# Reading a minibinder's interface with PTS sugar transporter subunit IIA

The starting design is a 65-residue minibinder that lays its first and third helices against PTS sugar transporter subunit IIA from Eubacteriales. All structures and outcomes here are model predictions, so experiments might show something different.

Target sequence: MIIDAEPFKDKEELFLYISEKFEETGIVSDKVAFKQSLDSRESLGPTYMGEFIAIPHGKCKEVIKPGVGFIRCKDSFIYRSGEEEGPVKYIFVLAIIDNQADNSHLRILATLSGYLVREEFVELIANAQSYEELLNGIDQLEK

Starting design: NNSAFSERQKRRIKKIAEVKRNTLKKKYGEKEGEKITEELKEAAENGDYMRAFFLLYKVLYAVFQ

Structure prediction before any mutation:
């Protein structure tokens, strides 16, 4: 979870950053493999959501700790994803294990949709001034 | 009352629906994708929290590949 990253030049720089951080923190075992999975997913269609949000996701066997990463940039940058583009400031990156039999990613999608429909969540991610404030606010929302 | 959504949140949800209209059509078919798009906008405008939540889930499911 990263708060107030410098805006990225483009999606490529963002994906390299994500993959490096996920390897550093043990979320993935191989940053090159995860980066390739992000790119492979992007070839299937846009991950831009509008309203400054993108939800890139990668699925590969090198995912060790599946879950959702969050990055807030200091300023938006143009996210070009398939035939769609627009300003992005909030990135929810999903790391999914390839070959999982269960559908745990469906719970992630339900959780994310529940957060995005709630204005208090959208305001939290926009206004939190520290990592700790963001985590505490998310914990309150999950009750 | 109107406690489910502020005007800002209504605009945000409607914008997400519009941006993802084509993704919804590709995932669910032309007619059903169009229906989901318009129903999400309507749910947002009417403050129908649970309906907006379920329809937003369908949007995310369509984006997830």
């Amino acid at each position: 979870m990263i708060i107030d990253a410098e805006p990225f030049k483009d999606k490529e720089e963002l994906f390299l950053y994500i993959s490096e951080k996920f390897e550093e923190t043990g979320i993935v075992s191989d940053k090159v493999a995860f980066k390739q999975s992000l790119d492979s997913r992007e070839s299937l269609g846009p991950t831009y959501m509008g309203e400054f949000i993108a939800i890139p996701h990668g699925k590969c066997k090198e995912v060790i700790k599946p879950g959702v990463g969050f990055i807030r940039c200091k300023d938006s940058f143009i996210y070009r994803s398939g035939e769609e583009e627009g300003p992005v400031k909030y990135i929810f990156v999903l790391a999914i294990i390839d070959n999982q039999a269960d559908n745990s990613h469906l719970r992630i999608l339900a959780t994310l949709s529940g957060y995005l429909v709630r204005e208090e969540f959208v305001e939290l991610i926009a206004n939190a001034q520290s990592y700790e404030e963001l985590l505490n606010g998310i914990d309150q929302l999950e009750k | 009352n109107n406690s489910a959504f502020s005007e800002r949140q209504k605009r945000r949800i409607k914008k997400i629906a519009e941006v993802k209209r084509n993704t919804l059509k590709k995932k669910y078919g032309e007619k059903e994708g169009e229906k989901i798009t318009e129903e999400l906008k309507e749910a947002a405008e009417n403050g129908d929290y649970m309906r907006a939540f379920f329809l937003l889930y369908k949007v995310l499911y369509a984006v997830f590949q």

The binder's first helix runs along the target's loop from Tyr48 to Glu51, and its N-terminal end sits near target Val117 and Glu119. Its third helix lies against the target helix spanning His105 to Val117, and its tail reaches target Arg41 and His57. Each mutant is compared with the template, the best design so far, which is initially the starting design.

## Glutamine 9 to phenylalanine

If we change glutamine 9 to phenylalanine, do we lose predicted affinity? No, it is kept.

In the first helix, Gln9 hydrogen-bonds to the backbone of target Leu116 and Val117 and touches Glu119. The ring gives up those bonds to cover target Val117, Arg118, Glu119 and Val122. Binder Arg12 gains a salt bridge to target Glu51, while binder Phe5 leaves target Val117. Gains and losses seem to cancel, and the template stays.

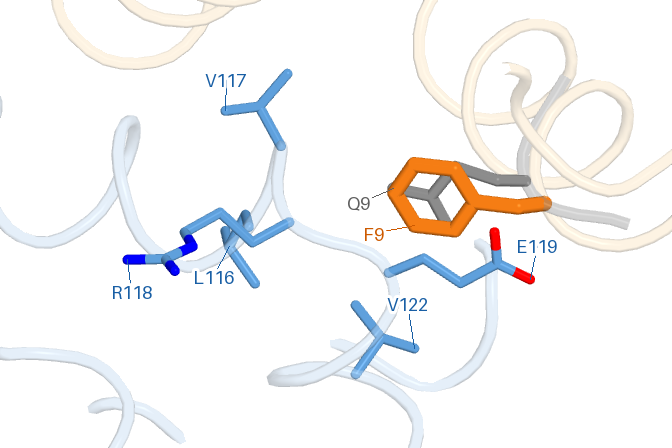
Glutamine 9 to phenylalanine, with the old side chain gray, the new one orange, and target Leu116 to Glu119 and Val122 blue. The close-ups each come from a single predicted structure, whose polar contacts are dashed; the text counts only contacts that most of the models share.

## Phenylalanine 64 to valine

Is the phenylalanine 64 to valine mutant predicted to be a stronger binder? Yes, stronger.

In the binder's tail, Phe64 contacts target His57, Ile96, His105 and Leu109. Valine keeps His57 and Leu109 and trades the others for Leu94. A compact, branched side chain may settle into this largely hydrophobic site more easily than a ring. This mutant becomes the template.

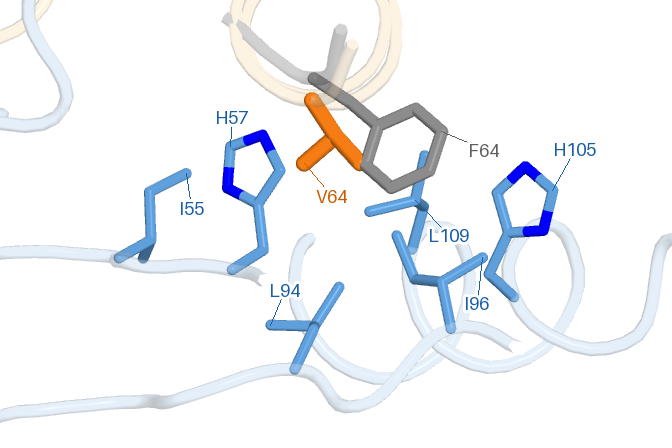
Phenylalanine 64 to valine, with target His57, Leu94, Ile96, His105 and Leu109.

## Phenylalanine 53 to tryptophan

Would changing phenylalanine 53 to tryptophan hurt the binder's modelled grip? No, it would improve it.

Phe53, in the third helix, rests against target Ser113 and Gly114. Tryptophan keeps both contacts and adds hydrogen bonds to target Ser113 and the backbone of Ala110. Small target residues leave the backbone accessible here, which probably rewards a ring that can hydrogen-bond. Trp53 is carried into the template.

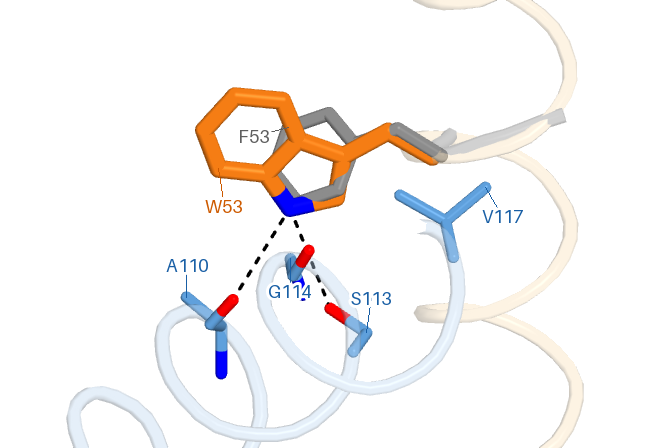
Phenylalanine 53 to tryptophan, with target Ala110, Ser113, Gly114 and Val117.

## Phenylalanine 5 to tyrosine, glutamine 9 to phenylalanine, tryptophan 53 to histidine

True or false: changing phenylalanine 5 to tyrosine, glutamine 9 to phenylalanine and tryptophan 53 to histidine weakens predicted binding. False, it becomes stronger.

In the N-terminal loop, Tyr5 hydrogen-bonds to the backbone of target Val117, a residue Phe5 only touches. Phe9 again trades hydrogen bonds for coverage of target Val117 to Glu119 and Val122. His53 retains tryptophan's bonds, adds one to the backbone of target Gly114, and reaches Val117. Binder Arg12 also forms a salt bridge with target Glu51. This comparison cannot divide the credit, and all three substitutions enter the template.

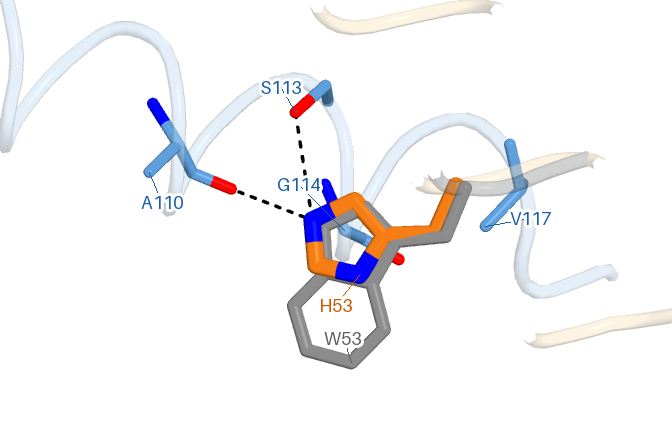
Tryptophan 53 to histidine, with target Ala110, Ser113, Gly114 and Val117.

## Tyrosine 57 to phenylalanine

Does predicted binding get worse or better when tyrosine 57 becomes phenylalanine? Most likely neither.

Either ring lies against target Leu109 and Ala110 from the third helix, so the hydroxyl appears dispensable. The template keeps tyrosine.

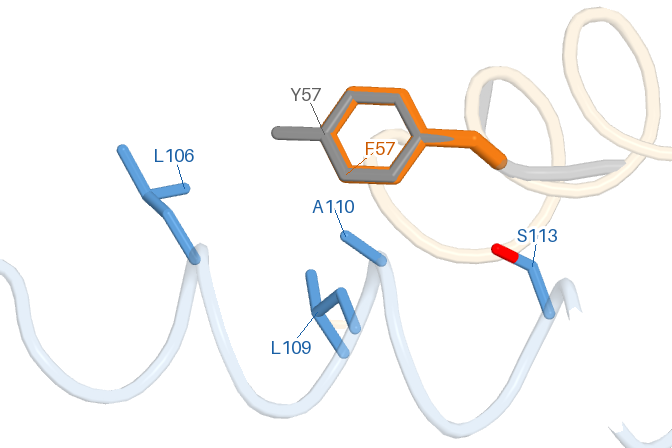
Tyrosine 57 to phenylalanine, with target Leu106, Leu109, Ala110 and Ser113.

## Glutamate 30 to lysine

In your opinion, does changing glutamate 30 to lysine push computed affinity up or down? Neither direction, it seems.

Position 30 lies in the binder's second helix, where neither side chain makes lasting contact with the target. That probably explains why reversing the charge matters so little. The template is unchanged.

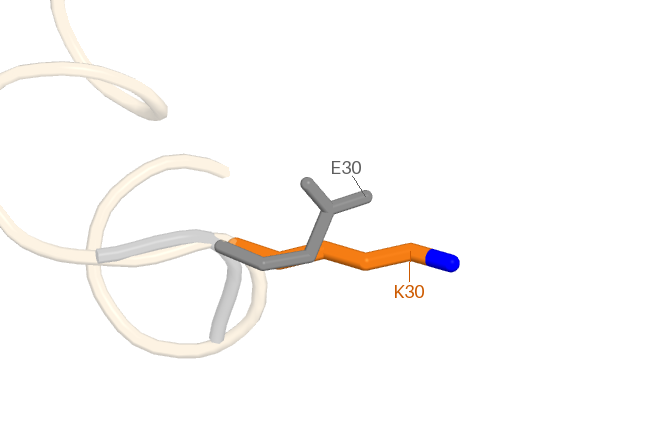
Glutamate 30 to lysine, with no target residue near enough to draw.

## Isoleucine 16 to leucine, valine 19 to methionine, valine 64 to glutamate

If we change isoleucine 16 to leucine, valine 19 to methionine and valine 64 to glutamate, do we lose predicted affinity? Yes, it falls sharply.

In the template, Ile16 touches target Glu51, Val19 lies along target Tyr48 to Gly50, and Val64 meets target His57, Leu94 and Leu109. The mutant cannot be placed reliably, so its contacts are unknown. Burying a charge among leucines is a plausible cost, but the first-helix substitutions could also be responsible. None is kept.

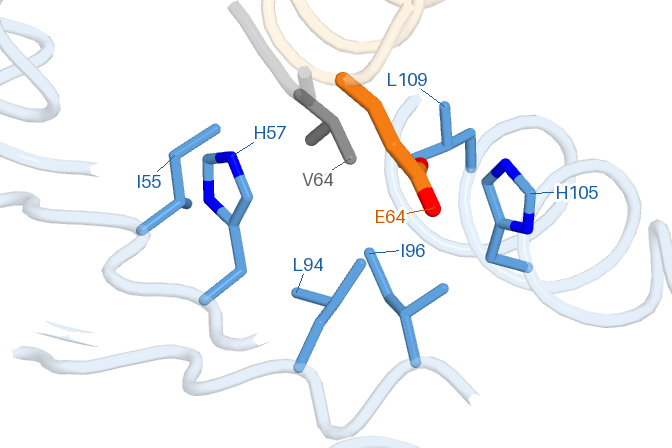
Valine 64 to glutamate, overlaid on the template's pose, with target His57, Leu94, Ile96 and Leu109.

## Serine 6 to glutamine, tyrosine 57 to arginine, valine 63 to threonine

Is the mutant with serine 6 to glutamine, tyrosine 57 to arginine and valine 63 to threonine expected to bind more strongly? No, more weakly.

Gln6 loses serine's hydrogen bonds to target Glu119. Arg57 keeps target Ala110 but not Leu109. Thr63, ending the third helix, still contacts target Arg41, Met49 and Ile55, but lacks valine's backbone bond to target His57. Binder Phe9 also slips off target Arg118 and Val122. Any of these losses could matter, and the template stands.

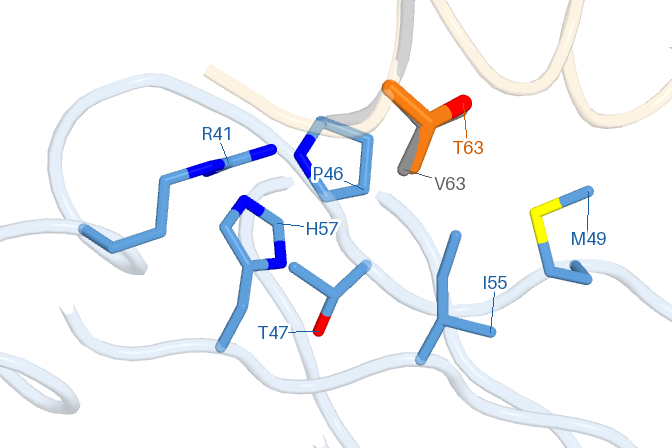
Valine 63 to threonine, with target Arg41, Met49, Ile55 and His57.

## Phenylalanine 9 to glutamine

Would returning phenylalanine 9 to glutamine hurt the modelled grip? Yes, it would weaken binding.

Glutamine recovers its bonds to the backbone of target Leu116 and Val117 but abandons Arg118 and Val122. Binder Arg12 also loses its polar links to target Glu51. Phe9 therefore helps this template, although it makes little difference in the starting design. Its value seems to depend on the surrounding residues, and it stays.

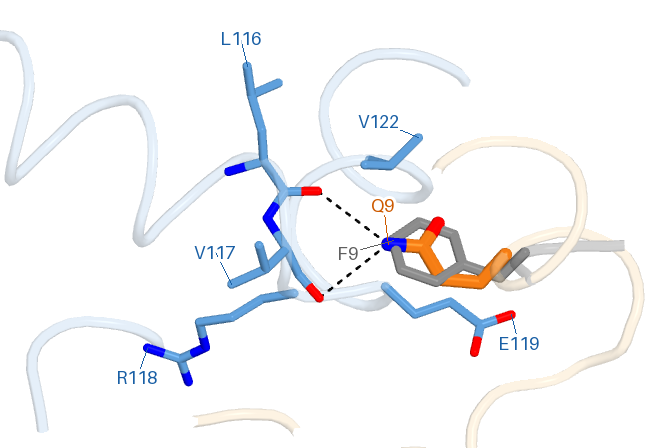
Phenylalanine 9 to glutamine, with target Leu116 to Glu119 and Val122.

## Serine 6 to valine, phenylalanine 9 to methionine, glutamine 65 to phenylalanine

True or false: changing serine 6 to valine, phenylalanine 9 to methionine and glutamine 65 to phenylalanine makes a weaker predicted binder. True, much weaker.

Val6 loses serine's bonds to target Glu119, and Met9 only grazes target Val117 and Glu119, which the ring covers. At the C-terminus, Gln65 touches target Arg41 and Leu44 and bonds through its backbone to target His57, whereas Phe65 moves to target His105, Leu106 and Leu109. Both ends of the interface change, so no single substitution can be blamed. The template is retained.

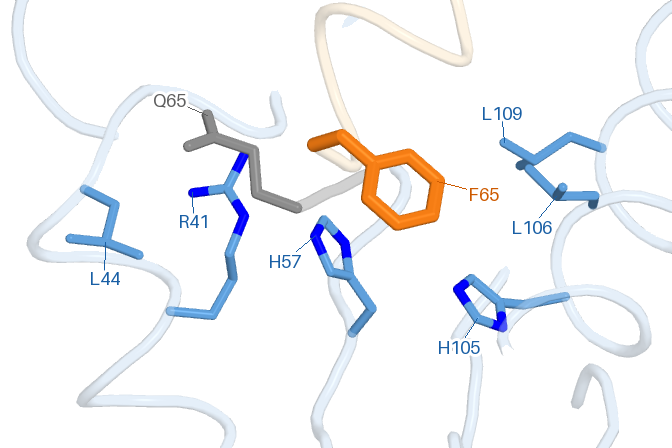
Glutamine 65 to phenylalanine, with target Arg41, Leu44, His57, His105, Leu106 and Leu109.

## Phenylalanine 9 to leucine

Can you tell whether modelled binding gets worse or better with phenylalanine 9 changed to leucine? Worse, most likely.

Leucine holds on to target Arg118 and Glu119 but loses Val117 and Val122. Hydrophobicity alone seems insufficient, since spanning this patch may take a broad, flat ring. Phe9 remains in the template.

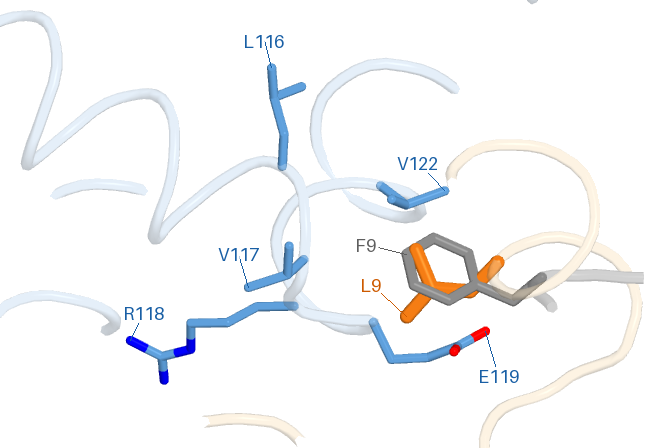
Phenylalanine 9 to leucine, with target Val117, Arg118, Glu119 and Val122.

## Glutamate 34 to asparagine

Do you think changing glutamate 34 to asparagine pushes predicted affinity up or down? Apparently neither.

This second-helix position has no persistent target contact before or after, so removing its charge presumably goes unnoticed at the interface. The template keeps glutamate.

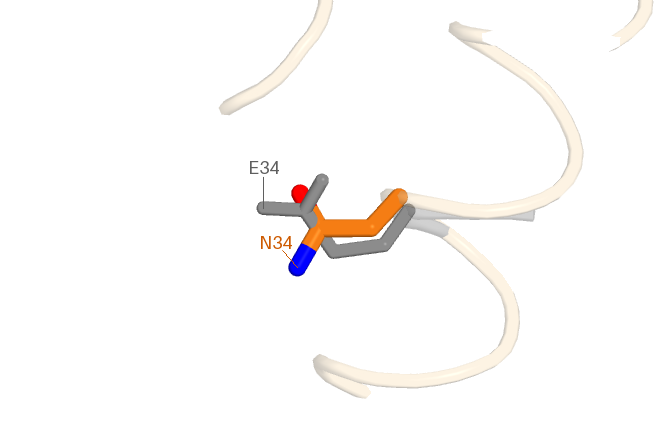
Glutamate 34 to asparagine, with no target residue close enough to appear.

## Phenylalanine 9 to tyrosine, arginine 12 to serine, tyrosine 61 to phenylalanine

If we change phenylalanine 9 to tyrosine, arginine 12 to serine and tyrosine 61 to phenylalanine, does computed affinity drop? Yes, steeply.

The template's Phe9 and Arg12 both touch target Val122, Arg12 bonds to target Glu51, and Tyr61 leans on target Leu106 from the third helix. No trustworthy arrangement emerges for the mutant. Serine's short reach or the added hydroxyl at position 9 might disturb the first helix, but the cause is unresolved. The template stays.

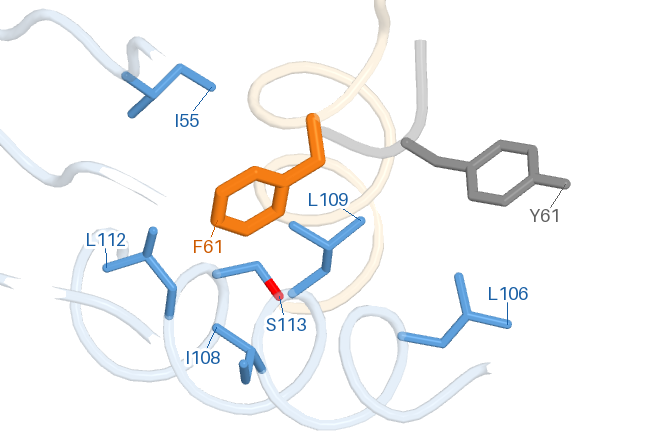
Tyrosine 61 to phenylalanine, overlaid on the template's pose, with target Leu106, Ile108, Leu109 and Leu112.

## Tyrosine 61 to leucine

Is the tyrosine 61 to leucine mutant a stronger binder in the model? No, it binds about as well.

Leucine replaces the ring's contact with target Leu106 with a light brush against Leu106 and Leu109, while binder Leu60 picks up target Leu109. A ring seems optional here, though the template keeps it.

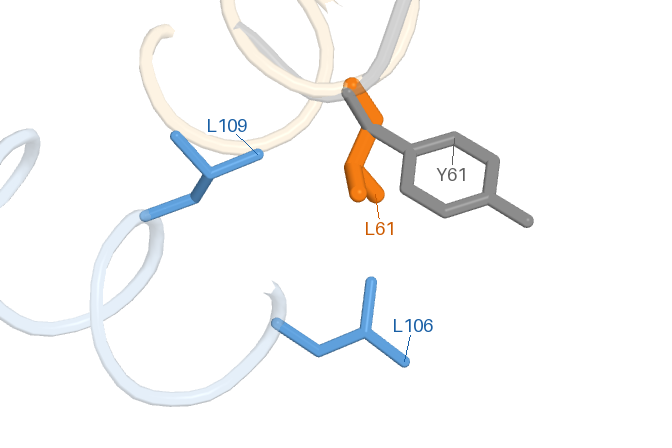
Tyrosine 61 to leucine, with target Leu106 and Leu109.

## Arginine 12 to phenylalanine

Would changing arginine 12 to phenylalanine loosen the predicted grip? No, binding should hold steady.

Arginine's salt bridge and hydrogen bond to target Glu51 disappear, but the ring still touches target Glu51 and Val122 and adds Ile53. Nonpolar contact apparently compensates, so bulk may matter more here than charge. Arg12 stays in the template.

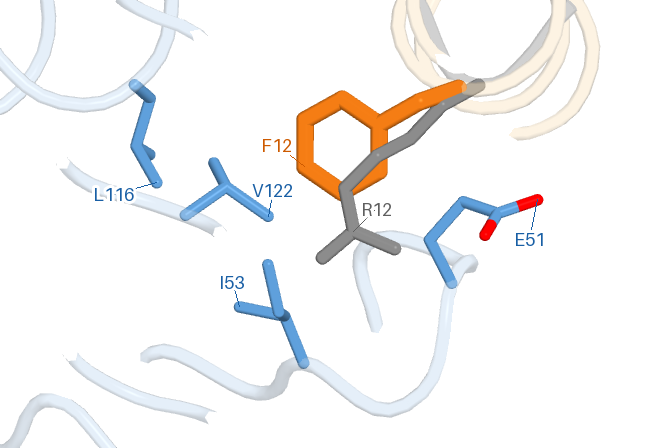
Arginine 12 to phenylalanine, with target Glu51, Ile53, Leu116 and Val122.

## Tyrosine 5 to glutamine, lysine 20 to arginine, tyrosine 49 to valine

True or false: changing tyrosine 5 to glutamine, lysine 20 to arginine and tyrosine 49 to valine lowers predicted affinity. True, by a wide margin.

Gln5 exchanges tyrosine's bond to target Val117 for one to Glu123. In the first helix, Lys20 bonds to the backbone of target Tyr48, touches Met49 and forms a salt bridge with Glu84. Arginine keeps the first two and adds target Pro46, but loses the bridge. Val49, in the third helix, retains target Val117 but not Arg118. Binder Ser6 also releases target Glu119, which pairs with binder Arg8 and Arg12 instead. The causes cannot be separated, and the template is kept.

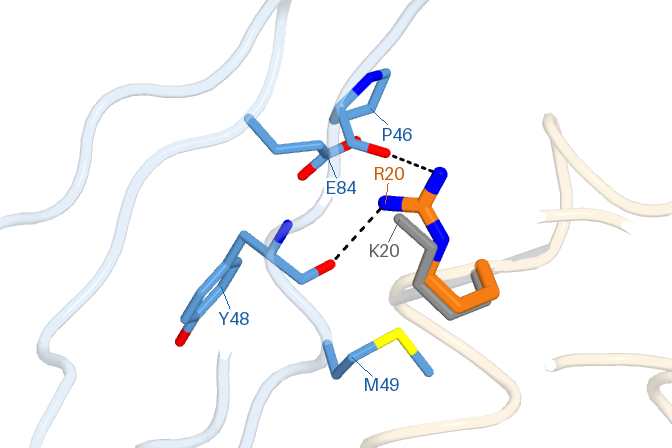
Lysine 20 to arginine, with target Pro46, Tyr48, Met49 and Glu84.

## Leucine 60 to isoleucine

Does expected binding get worse or better when leucine 60 becomes isoleucine? Probably worse.

From the third helix, Leu60 touches target Met49, Leu112 and Ser113, linking the target's loop and helix. Isoleucine trades Met49 for Leu109. Branching nearer the backbone may shorten its reach toward the loop, so shape seems to count even at equal size. The template keeps leucine.

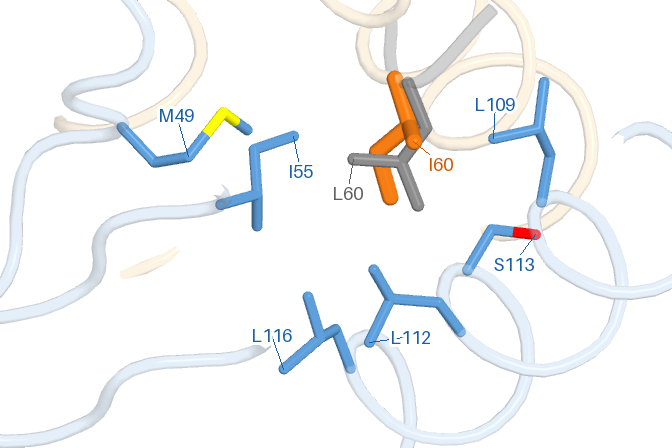
Leucine 60 to isoleucine, with target Met49, Leu109, Leu112 and Ser113.

## Lysine 20 to tryptophan

What is your view: does changing lysine 20 to tryptophan push modelled affinity up or down? Down, a long way.

Tryptophan bonds to the backbone of target Pro46 and touches Thr47, Met49 and Ile55, but forfeits lysine's links to target Tyr48 and Glu84. Farther away, binder Tyr5 and Ser6 lose their hydrogen bonds to target Val117 and Glu119. The missing Glu84 bridge, also absent with arginine, may matter, and the bulky ring may shift the binder. Lys20 stays.

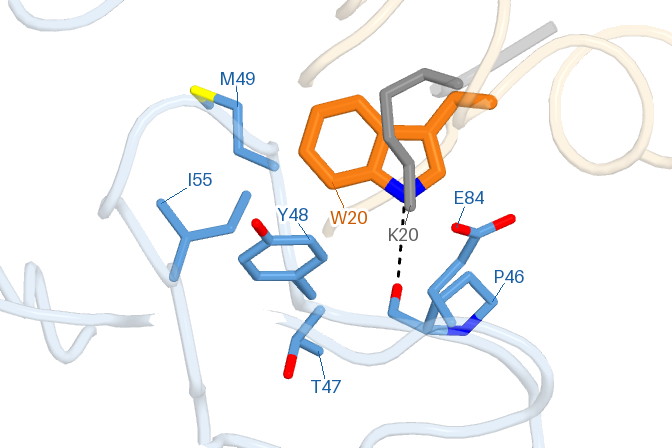
Lysine 20 to tryptophan, with target Pro46 to Met49, Ile55 and Glu84.

## Valine 64 to isoleucine

If we change valine 64 to isoleucine, do we give up predicted affinity? No, it is preserved.

Isoleucine keeps valine's contacts with target His57, Leu94 and Leu109 and adds Ile55. The site appears to accept an extra carbon without rewarding it, and the template keeps valine.

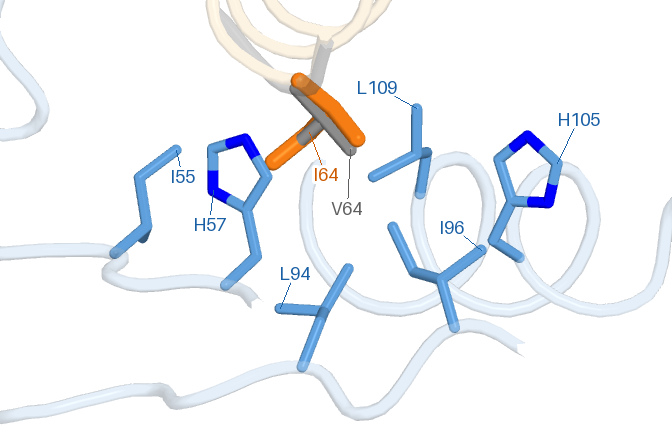
Valine 64 to isoleucine, with target Ile55, His57, Leu94 and Leu109.

## The resulting design

The best design carries phenylalanine 5 to tyrosine, glutamine 9 to phenylalanine, phenylalanine 53 to histidine and phenylalanine 64 to valine. It is predicted to bind far better than the starting design, with a confidently modelled interface.

Final design: NNSAYSERFKRRIKKIAEVKRNTLKKKYGEKEGEKITEELKEAAENGDYMRAHFLLYKVLYAVVQ

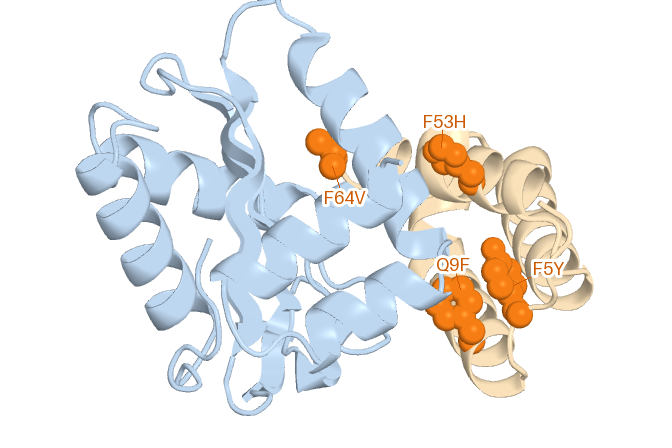
The final complex, with the target pale blue, the binder pale orange and the side chains that differ from the start as orange spheres.

## What this target wants from a binder

Along the binder's first helix, the predictions favor phenylalanine at position 9, covering target Val117 to Val122, and lysine at 20, reaching target Tyr48 and Glu84. Position 12 accepts arginine or phenylalanine. Tyr5 and Ser6 supply hydrogen bonds nearby, though neither is tested alone.

Along the third helix and tail, they favor a hydrogen-bonding ring at 53 facing target Ala110 to Gly114, leucine at 60 between target Met49 and Leu112, and valine or isoleucine at 64 beside target Leu94 and Leu109. Position 57 takes tyrosine or phenylalanine, 61 takes tyrosine or leucine, and the substitutions at 30 and 34 make little difference.

The predictions argue against glutamine or leucine at 9 in this template, tryptophan at 20, isoleucine at 60 and phenylalanine at 64. Charges at the nonpolar contacts of 57 and 64, or a small residue at 12, also look risky, although they appear only alongside other substitutions.